The target is a NUDIX domain-containing protein from Streptomyces, a member of a large family best known for hydrolysing nucleotide-like compounds. The binder is a minibinder of 65 residues, built from three helices and the loops that join them. Everything described here, the structures as well as the effects of each change, is computed from predicted complexes judged at their interface; none of it is measured.

The target sequence is: MPQTATDSPSAPSPELPRITRPLTVRVTLLATTRDNHVLMVRDPHIEGGWQLPSGTVPPGDCPVRTARHLSVSQTGYYQEATHALAITLEHGPSGLPIALDYILDGGRTDTPPCDAASLTAGAGWRPMRELLESLPLVQNALLALAHGERVPVLVNGDRPAADWPEPDAEDQSA

The starting design, which is the first template, is: PKSFLGALYLKGKEYIKKGEFEKMEEALIEIIKEKYGLGEEESKKLVKFIIDINGDEIKEFKKKN

The two are predicted to dock like this:
Amino acid sequence: MPQTATDSPSAPSPELPRITRPLTVRVTLLATTRDNHVLMVRDPHIEGGWQLPSGTVPPGDCPVRTARHLSVSQTGYYQEATHALAITLEHGPSGLPIALDYILDGGRTDTPPCDAASLTAGAGWRPMRELLESLPLVQNALLALAHGERVPVLVNGDRPAADWPEPDAEDQSA
Amino acid sequence: PKSFLGALYLKGKEYIKKGEFEKMEEALIEIIKEKYGLGEEESKKLVKFIIDINGDEIKEFKKKN
């Protein structure tokens, strides 16, 4: 005997207005060197602590532009990060999504760790082994990095404008 | 260790301390294939990563030998 769901309304619950709240979008940059160091910044809350450069994507922006901005502002090191190594959806206590966190591939450079003179104070190249006991999101980003697996970050299905190949960004007279 | 990558790192370190580099590569590949389900080529890439981040331990072994 099939029981039709006669439980109350299929109509939206009074809690639908909560759906109008925007999700928080965060980005974290994973930039490395060939000698297995990673770009990090001092953790302002833990003396002697280090963390990956990160920030919230502001309204009207995207993860790629935000990562470019925070890379320069937090570390003084510029790299284009146009691909994600990992993305996680975060749920709040109610089970509703509250955030999307991206780990973006900041590329791999030959810059040696001791050659950090151009970095902002409080930024540094740290041995990558310092991330081995990181939270699961970073762990999965490291696995993706080790396998060369990543996906492009898109906005409305298109690559962000910063991905245009010609001319070089330095030669562009916009 | 609380993570798969941490466990692989420590396992690699144990082999390096004994100078058993060929055994290390074989053992790590088998662990990755068995527990993580990767193919041969992907497992080799991850082993290469584990060896690289154990660089200080490799230097220590070479210094003593």

The starting design sits against two helical stretches of the target, one around Met128 to Leu132 and the other around Gln139 to His147, with the loop at Glu133 and Ser134 between them. Its first loop and helix 1 cover one side of this surface. There, the side chain of Ser3 hydrogen-bonds to the backbone of the target's Leu132, Leu5 rests against Gln139, Leu142 and Leu143, and Tyr9 lies over Arg129 and Leu132. Helix 3 covers the other side. Glu42 is near the target's His147, Leu46 meets Leu143, Phe49 fills a nonpolar patch at Met128 and Ala146, and Ile53 reaches Asn36 and Leu132. Asp56 forms a salt bridge with Arg129. Helix 2 contributes little beyond Tyr36, which touches Leu143. Each step below substitutes one or two binder residues and compares the result with the current template.

The first step is p.Tyr9Ile, in helix 1. The variant is predicted to bind worse, and the template stays as it is. In the template, Tyr9 lies against the target's Arg129 and Leu132, one charged residue and one greasy one. The model does not place Ile9 with any confidence, so no replacement contacts can be read. A likely reason is the loss of the aromatic ring, whose broad face can cover both neighbours in a way that a smaller, branched side chain cannot.

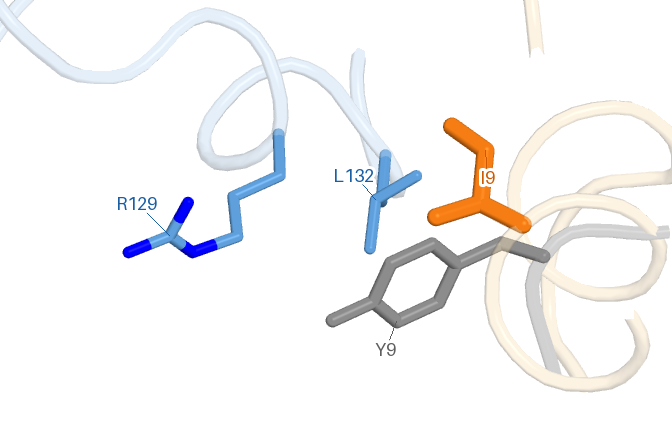
Close-up of p.Tyr9Ile beside target residues Arg129 and Leu132, with the old side chain in gray, the new one in orange and the target's residues in blue. Each close-up shows one of several predicted models, with close polar atoms joined by dashes; a bond that most other predictions lack is treated as absent in the text.

The next step is p.Glu42Asp, at the start of helix 3. The predicted effect is close to neutral, so the template is kept. Glu42 uses its backbone to hydrogen-bond with the target's His147, and its side chain also leans on that residue. Asp42 keeps the side-chain contact but loses the backbone hydrogen bond in the model. Aspartate carries the same charge on a shorter side chain, which may be why so little changes overall.

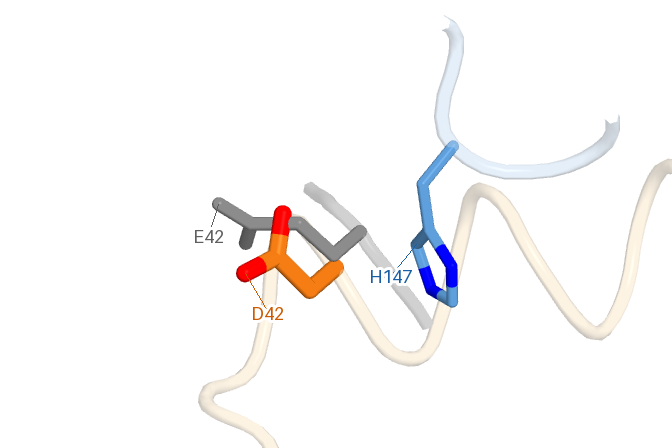
Close-up of p.Glu42Asp beside target residue His147.

Two substitutions come together in the following step: p.Gly6Gln in helix 1 and p.Asp52Asn in helix 3. The pair is a poorer predicted binder, and neither is carried forward. Gly6 has no side chain to speak of and only grazes the target's Leu132 and Glu133, while Asp52 lightly touches Asn36. Neither new side chain is confidently positioned. Glutamine is long but polar, which may suit the neighbourhood of Leu132 poorly; still, the step cannot say which of the two substitutions is responsible.

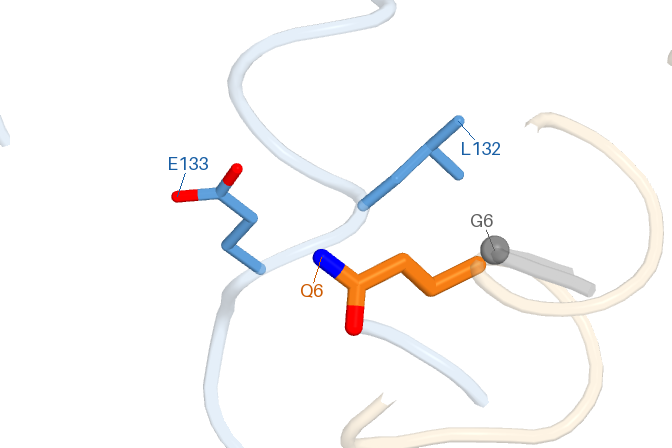
Close-up of p.Gly6Gln beside target residues Leu132 and Glu133.

The template's position 42 is then changed again, this time with p.Glu42Ser. Predicted affinity is essentially unchanged, and the template remains in place. Ser42 keeps the backbone hydrogen bond to the target's His147 but gives up the side-chain contact. Serine is small and uncharged, so the result suggests that neither the length nor the charge of glutamate matters much here in this template.

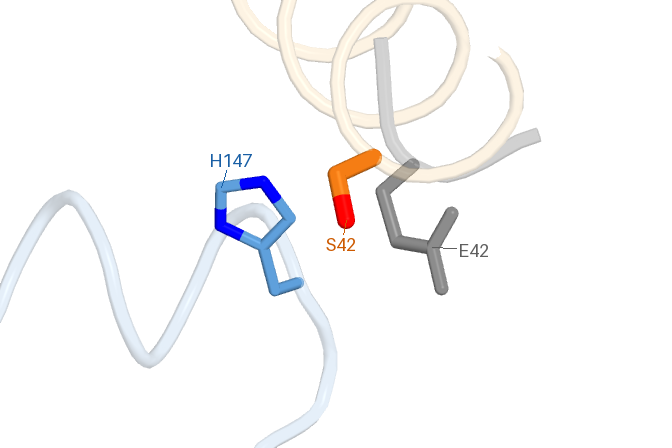
Close-up of p.Glu42Ser beside target residue His147.

The next step pairs p.Gly6Met in helix 1 with p.Leu38Trp in the loop before helix 3. It is expected to enhance affinity by a large margin, and both substitutions enter the template. Where Gly6 only grazed the target, Met6 now rests against Leu132 and Glu133. Where Leu38 barely reached His147, Trp38 covers both His147 and Leu143. Leu5 also gains contact with Leu132. There are costs: Asp56 loses its salt bridge with Arg129, and Glu42 now lies close to the target's Glu149, a residue of like charge. The likeliest reason for the gain is added nonpolar surface at two places that had little, though the two substitutions arrive together and their shares cannot be separated.

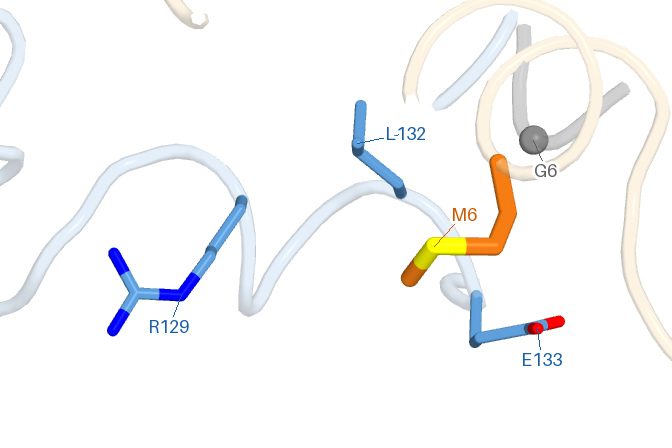
Close-up of p.Gly6Met beside target residues Arg129, Leu132 and Glu133.

With Met6 and Trp38 in the template, the next step is p.Ser3Thr, in the loop before helix 1. It is predicted to bind better, and Thr3 joins the template. Ser3 hydrogen-bonds through its side chain to the backbone of the target's Leu132, and it also has hydrogen bonds to Glu133, through its own backbone, and to Gln139. Thr3 keeps the bonds to Leu132 and Gln139. The backbone bond to Glu133 is no longer seen, but the side chain now presses against both Glu133 and Gln139, while Leu5 gives up its contact with Leu132. Threonine has the same hydroxyl as serine plus a methyl group, and that extra bulk probably accounts for the closer fit.

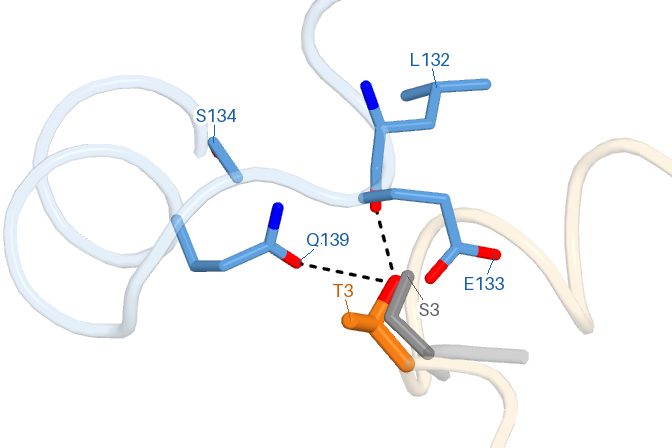
Close-up of p.Ser3Thr beside target residues Leu132, Glu133, Ser134 and Gln139.

The substitution p.Glu42Ser now returns, on this updated template. This time it is predicted to bind worse, and Glu42 stays. The contacts do not explain why: the backbone hydrogen bond to the target's His147 is there before and after. Removing a negative charge near Glu149 might even have been expected to help. The same substitution was neutral earlier, a reminder that an effect can depend on the rest of the design.

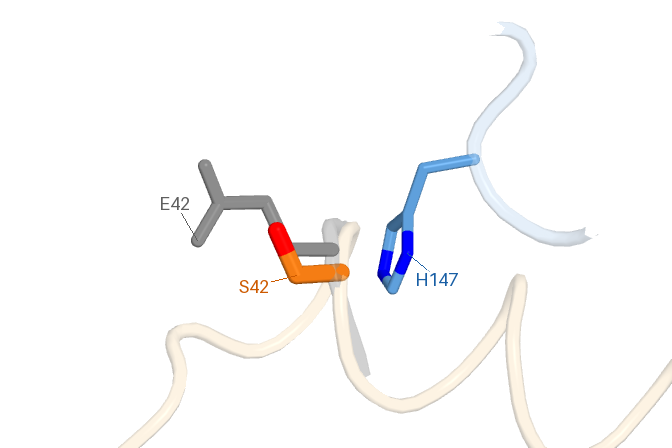
Close-up of p.Glu42Ser, on the updated template, beside target residue His147.

Next comes p.Asp52Asn alone, in helix 3. There is no appreciable predicted change, and the template is kept. Residue 52 hydrogen-bonds to the target's Asn36 through its backbone, and the bond survives the substitution. Nearby, Ile53 trades its contact with Asn36 for one with Arg129. Asparagine is about the size of aspartate but uncharged, so the charge at this position seems to matter little.

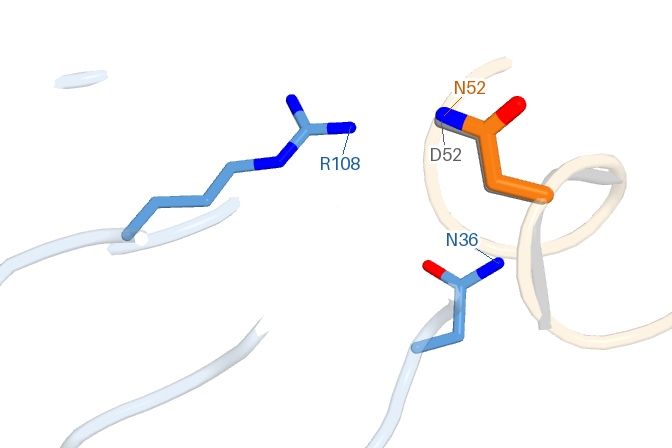
Close-up of p.Asp52Asn beside target residues Asn36 and Arg108.

The next step combines p.Lys33Met in helix 2 with p.Glu42Ser in helix 3. The predicted loss is large, and neither substitution is kept. Residue 33 has no lasting contact with the target as lysine or as methionine, and Ser42 again keeps the backbone bond to His147. The interface therefore offers no explanation. Since p.Glu42Ser alone costs less on this same template, p.Lys33Met probably adds to the harm, perhaps because it swaps a charged side chain for a greasy one away from the target.

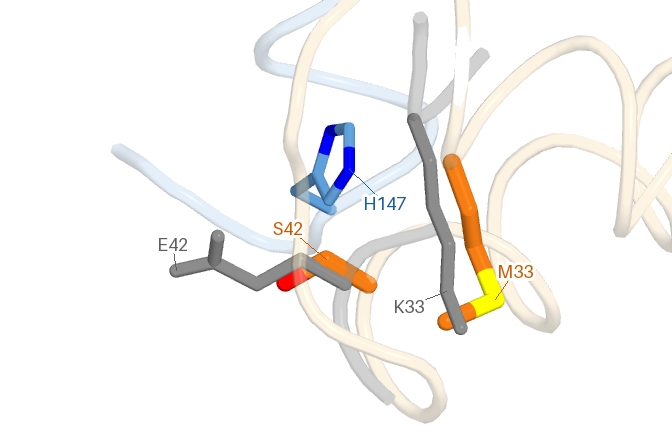
Close-up of p.Lys33Met and p.Glu42Ser, with target residue His147.

Serine at position 42 appears once more, now paired with p.Asn54Leu, also in helix 3. The pair is a better predicted binder, so Ser42 and Leu54 both enter the template. Ser42 keeps its backbone bond to the target's His147, and Leu54, like Asn54 before it, makes no lasting contact. The changes appear next door: Phe49 gains contact with Leu145, and Ile53 moves from Asn36 to Arg129. Because p.Glu42Ser alone was unfavourable on this template, Leu54 looks like the helpful partner, but it is never tested by itself, and how it would help is not visible in the contacts.

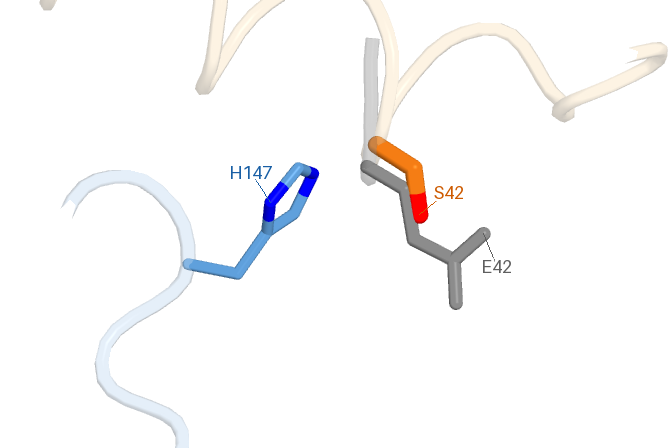
Close-up of p.Glu42Ser, from the step that also carries p.Asn54Leu, beside target residue His147.

The following step makes p.Tyr9Glu in helix 1 and p.Lys45His in helix 3. The pair is expected to reduce affinity severely, and the template is unchanged. Tyr9 still covers the target's Arg129 and Leu132, and Lys45 rests against His147. Neither replacement is placed with confidence. Glutamate could in principle attract Arg129, but it has no ring and sets a charge beside Leu132, which may be the greater cost. The contribution of histidine at 45 cannot be separated.

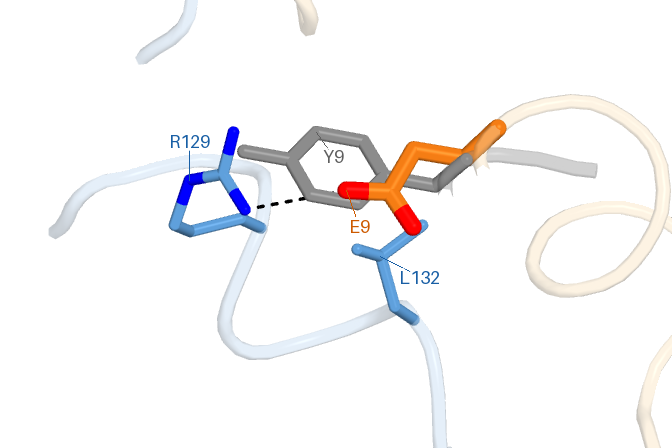
Close-up of p.Tyr9Glu beside target residues Arg129 and Leu132.

Two aromatic residues change in the next step: p.Tyr36Trp in helix 2 and p.Phe49Val in helix 3. The predicted effect is strongly negative, and both are dropped. Tyr36 only brushes the target's Leu143, whereas Phe49 is in the thick of things, against Met128, Leu142, Leu145 and Ala146. The model is unsure where either new side chain goes. Valine is much smaller than phenylalanine and would fill less of that nonpolar patch, which is a plausible reason for the loss, though tryptophan at 36 may also contribute.

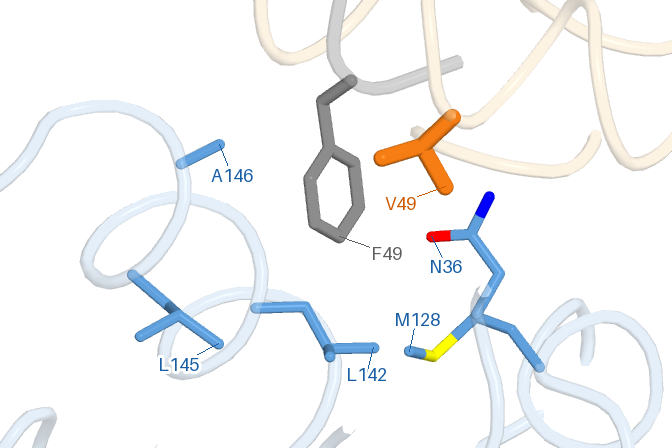
Close-up of p.Phe49Val beside target residues Asn36, Met128, Leu142, Leu145 and Ala146.

Next, p.Thr3Val in the first loop is combined with p.Phe49Leu in helix 3. This too is a much poorer predicted binder, and the template stands. Val3 loses every lasting contact that Thr3 had, including the side-chain hydrogen bond to the backbone of the target's Leu132. Leu49 keeps only Ala146 of the four residues Phe49 touches. Valine is close to threonine in size but has no hydroxyl, and leucine is smaller than phenylalanine; either loss could matter, and the step does not separate them.

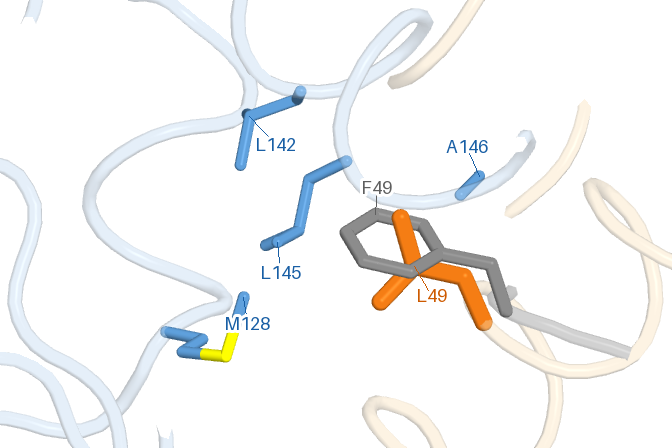
Close-up of p.Phe49Leu beside target residues Met128, Leu142, Leu145 and Ala146.

Position 9 is tested again with p.Tyr9Val, on its own. A large predicted loss follows, and Tyr9 stays. As with isoleucine, the model finds no reliable position for the new side chain against the target's Arg129 and Leu132. Valine is nonpolar, as Leu132 might seem to invite, but it is small and has no ring, in keeping with the idea that the aromatic face is what counts.

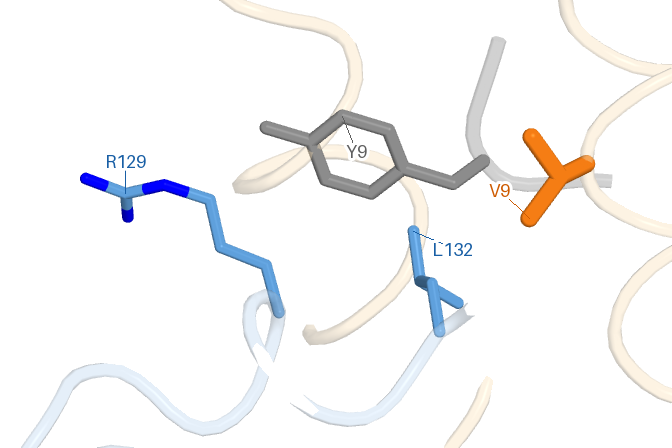
Close-up of p.Tyr9Val beside target residues Arg129 and Leu132.

The next step trims two helix 3 residues, with p.Leu46Ala and p.Phe49Ile. The variant is predicted to bind far worse, and neither substitution is kept. Leu46 sits firmly against the target's Leu143, while Ala46 only skims Leu143 and Ala146. Ile49 holds on to Leu142 and Ala146 but loses Met128 and Leu145. The disturbance spreads: Tyr9 loses Arg129, Lys45 loses His147, and Ser42 swaps its backbone bond to His147 for side-chain contact, while Leu5 gains Leu143. Both new side chains are smaller, so lost nonpolar contact is the likely cause, shared in unknown proportion.

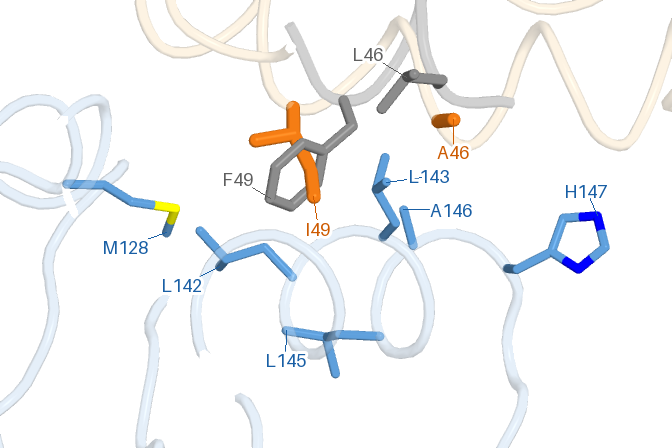
Close-up of p.Leu46Ala and p.Phe49Ile beside target residues Met128, Leu142, Leu143, Leu145, Ala146 and His147.

Helix 3 is changed at two places again, with p.Phe49Met and p.Asp52Ala. Predicted binding is about level with the template, which is retained. Met49 keeps the target's Leu142 and Ala146 and loses Met128 and Leu145, while Trp38 gains contact with Leu143. Ala52 still makes the backbone hydrogen bond to Asn36. Methionine is long, flexible and nonpolar, which may let it stand in for phenylalanine better than the shorter branched residues do.

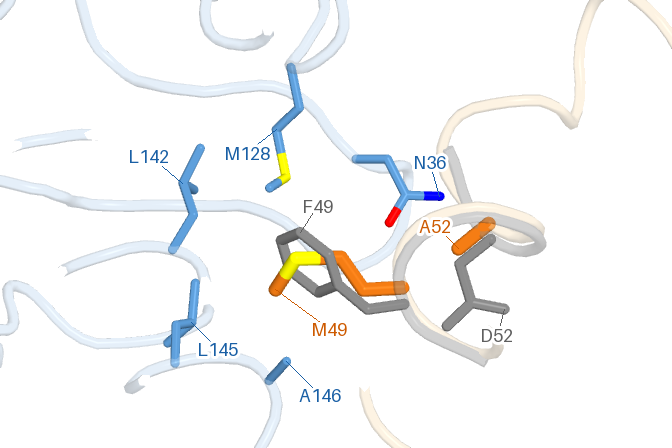
Close-up of p.Phe49Met and p.Asp52Ala beside target residues Asn36, Met128, Leu142, Leu145 and Ala146.

The last step joins p.Trp38Thr in the loop with p.Phe49Trp in helix 3. It is predicted to bind worse, so the template does not change. Trp38 covers the target's His147, and Thr38 makes no lasting contact at all. Trp49 touches Leu132, Leu142 and Ala146 but not Met128 or Leu145, and Ile53 loses both Arg129 and Leu132. Threonine is too small to replace the broad tryptophan, and the larger ring system at 49 may crowd its neighbours; the two effects remain entangled.

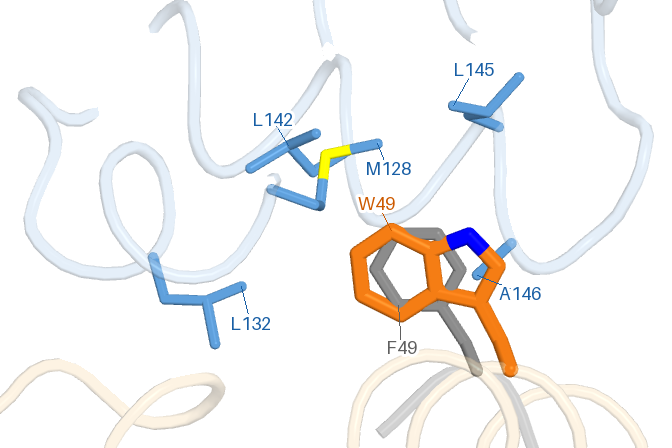
Close-up of p.Phe49Trp beside target residues Met128, Leu132, Leu142, Leu145 and Ala146.

The best design is therefore the template that has stood since Ser42 and Leu54 came in. It differs from the starting design by p.Ser3Thr, p.Gly6Met, p.Leu38Trp, p.Glu42Ser and p.Asn54Leu, and it is predicted to bind far better than that design.

The final sequence is: PKTFLMALYLKGKEYIKKGEFEKMEEALIEIIKEKYGWGEESSKKLVKFIIDILGDEIKEFKKKN

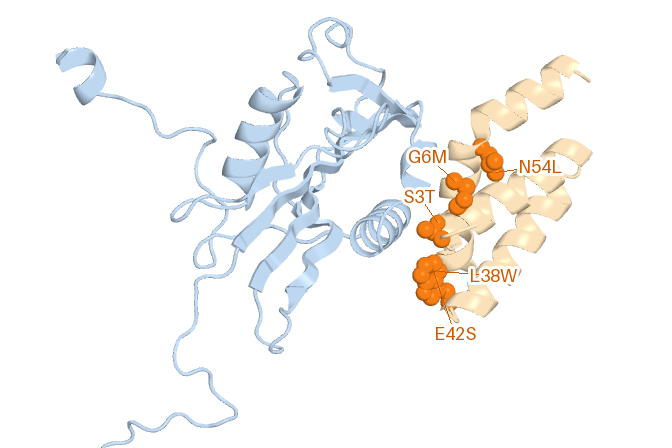
The whole final complex, with the target in pale blue, the binder in pale orange and the side chains that differ from the start shown as orange spheres.

What this target wants, as far as the predictions go, is a nonpolar surface with a few well-placed polar contacts. They favor tyrosine at position 9, over Arg129 and Leu132: isoleucine and valine each fail alone, and glutamate fails in a pair. At position 49, facing Met128, Leu142, Leu145 and Ala146, they favor phenylalanine, with methionine a possible substitute. Valine, leucine, isoleucine and tryptophan all appear in losing pairs, so none is condemned on its own evidence. Leucine at 46, against Leu143, seems worth keeping, with the same reservation.

Large nonpolar side chains at 6 and 38, methionine and tryptophan here, are favored as a pair, near Leu132 and His147 respectively. At position 3, threonine is favored over serine, since it combines a hydroxyl for the backbone of Leu132 with a little extra bulk; valine, which lacks the hydroxyl, appears only in a losing pair. Position 52 tolerates the loss of its charge, as its link to Asn36 runs through the backbone. Position 42 also bonds to His147 through its backbone, but the effect of serine there varies with the template, so it is best judged in context. Leucine at 54 is promising but untested alone. Above all, the predictions advise against shrinking the side chains that fill the nonpolar patch, and against assuming that a residue without target contacts, such as Lys33, is free to change.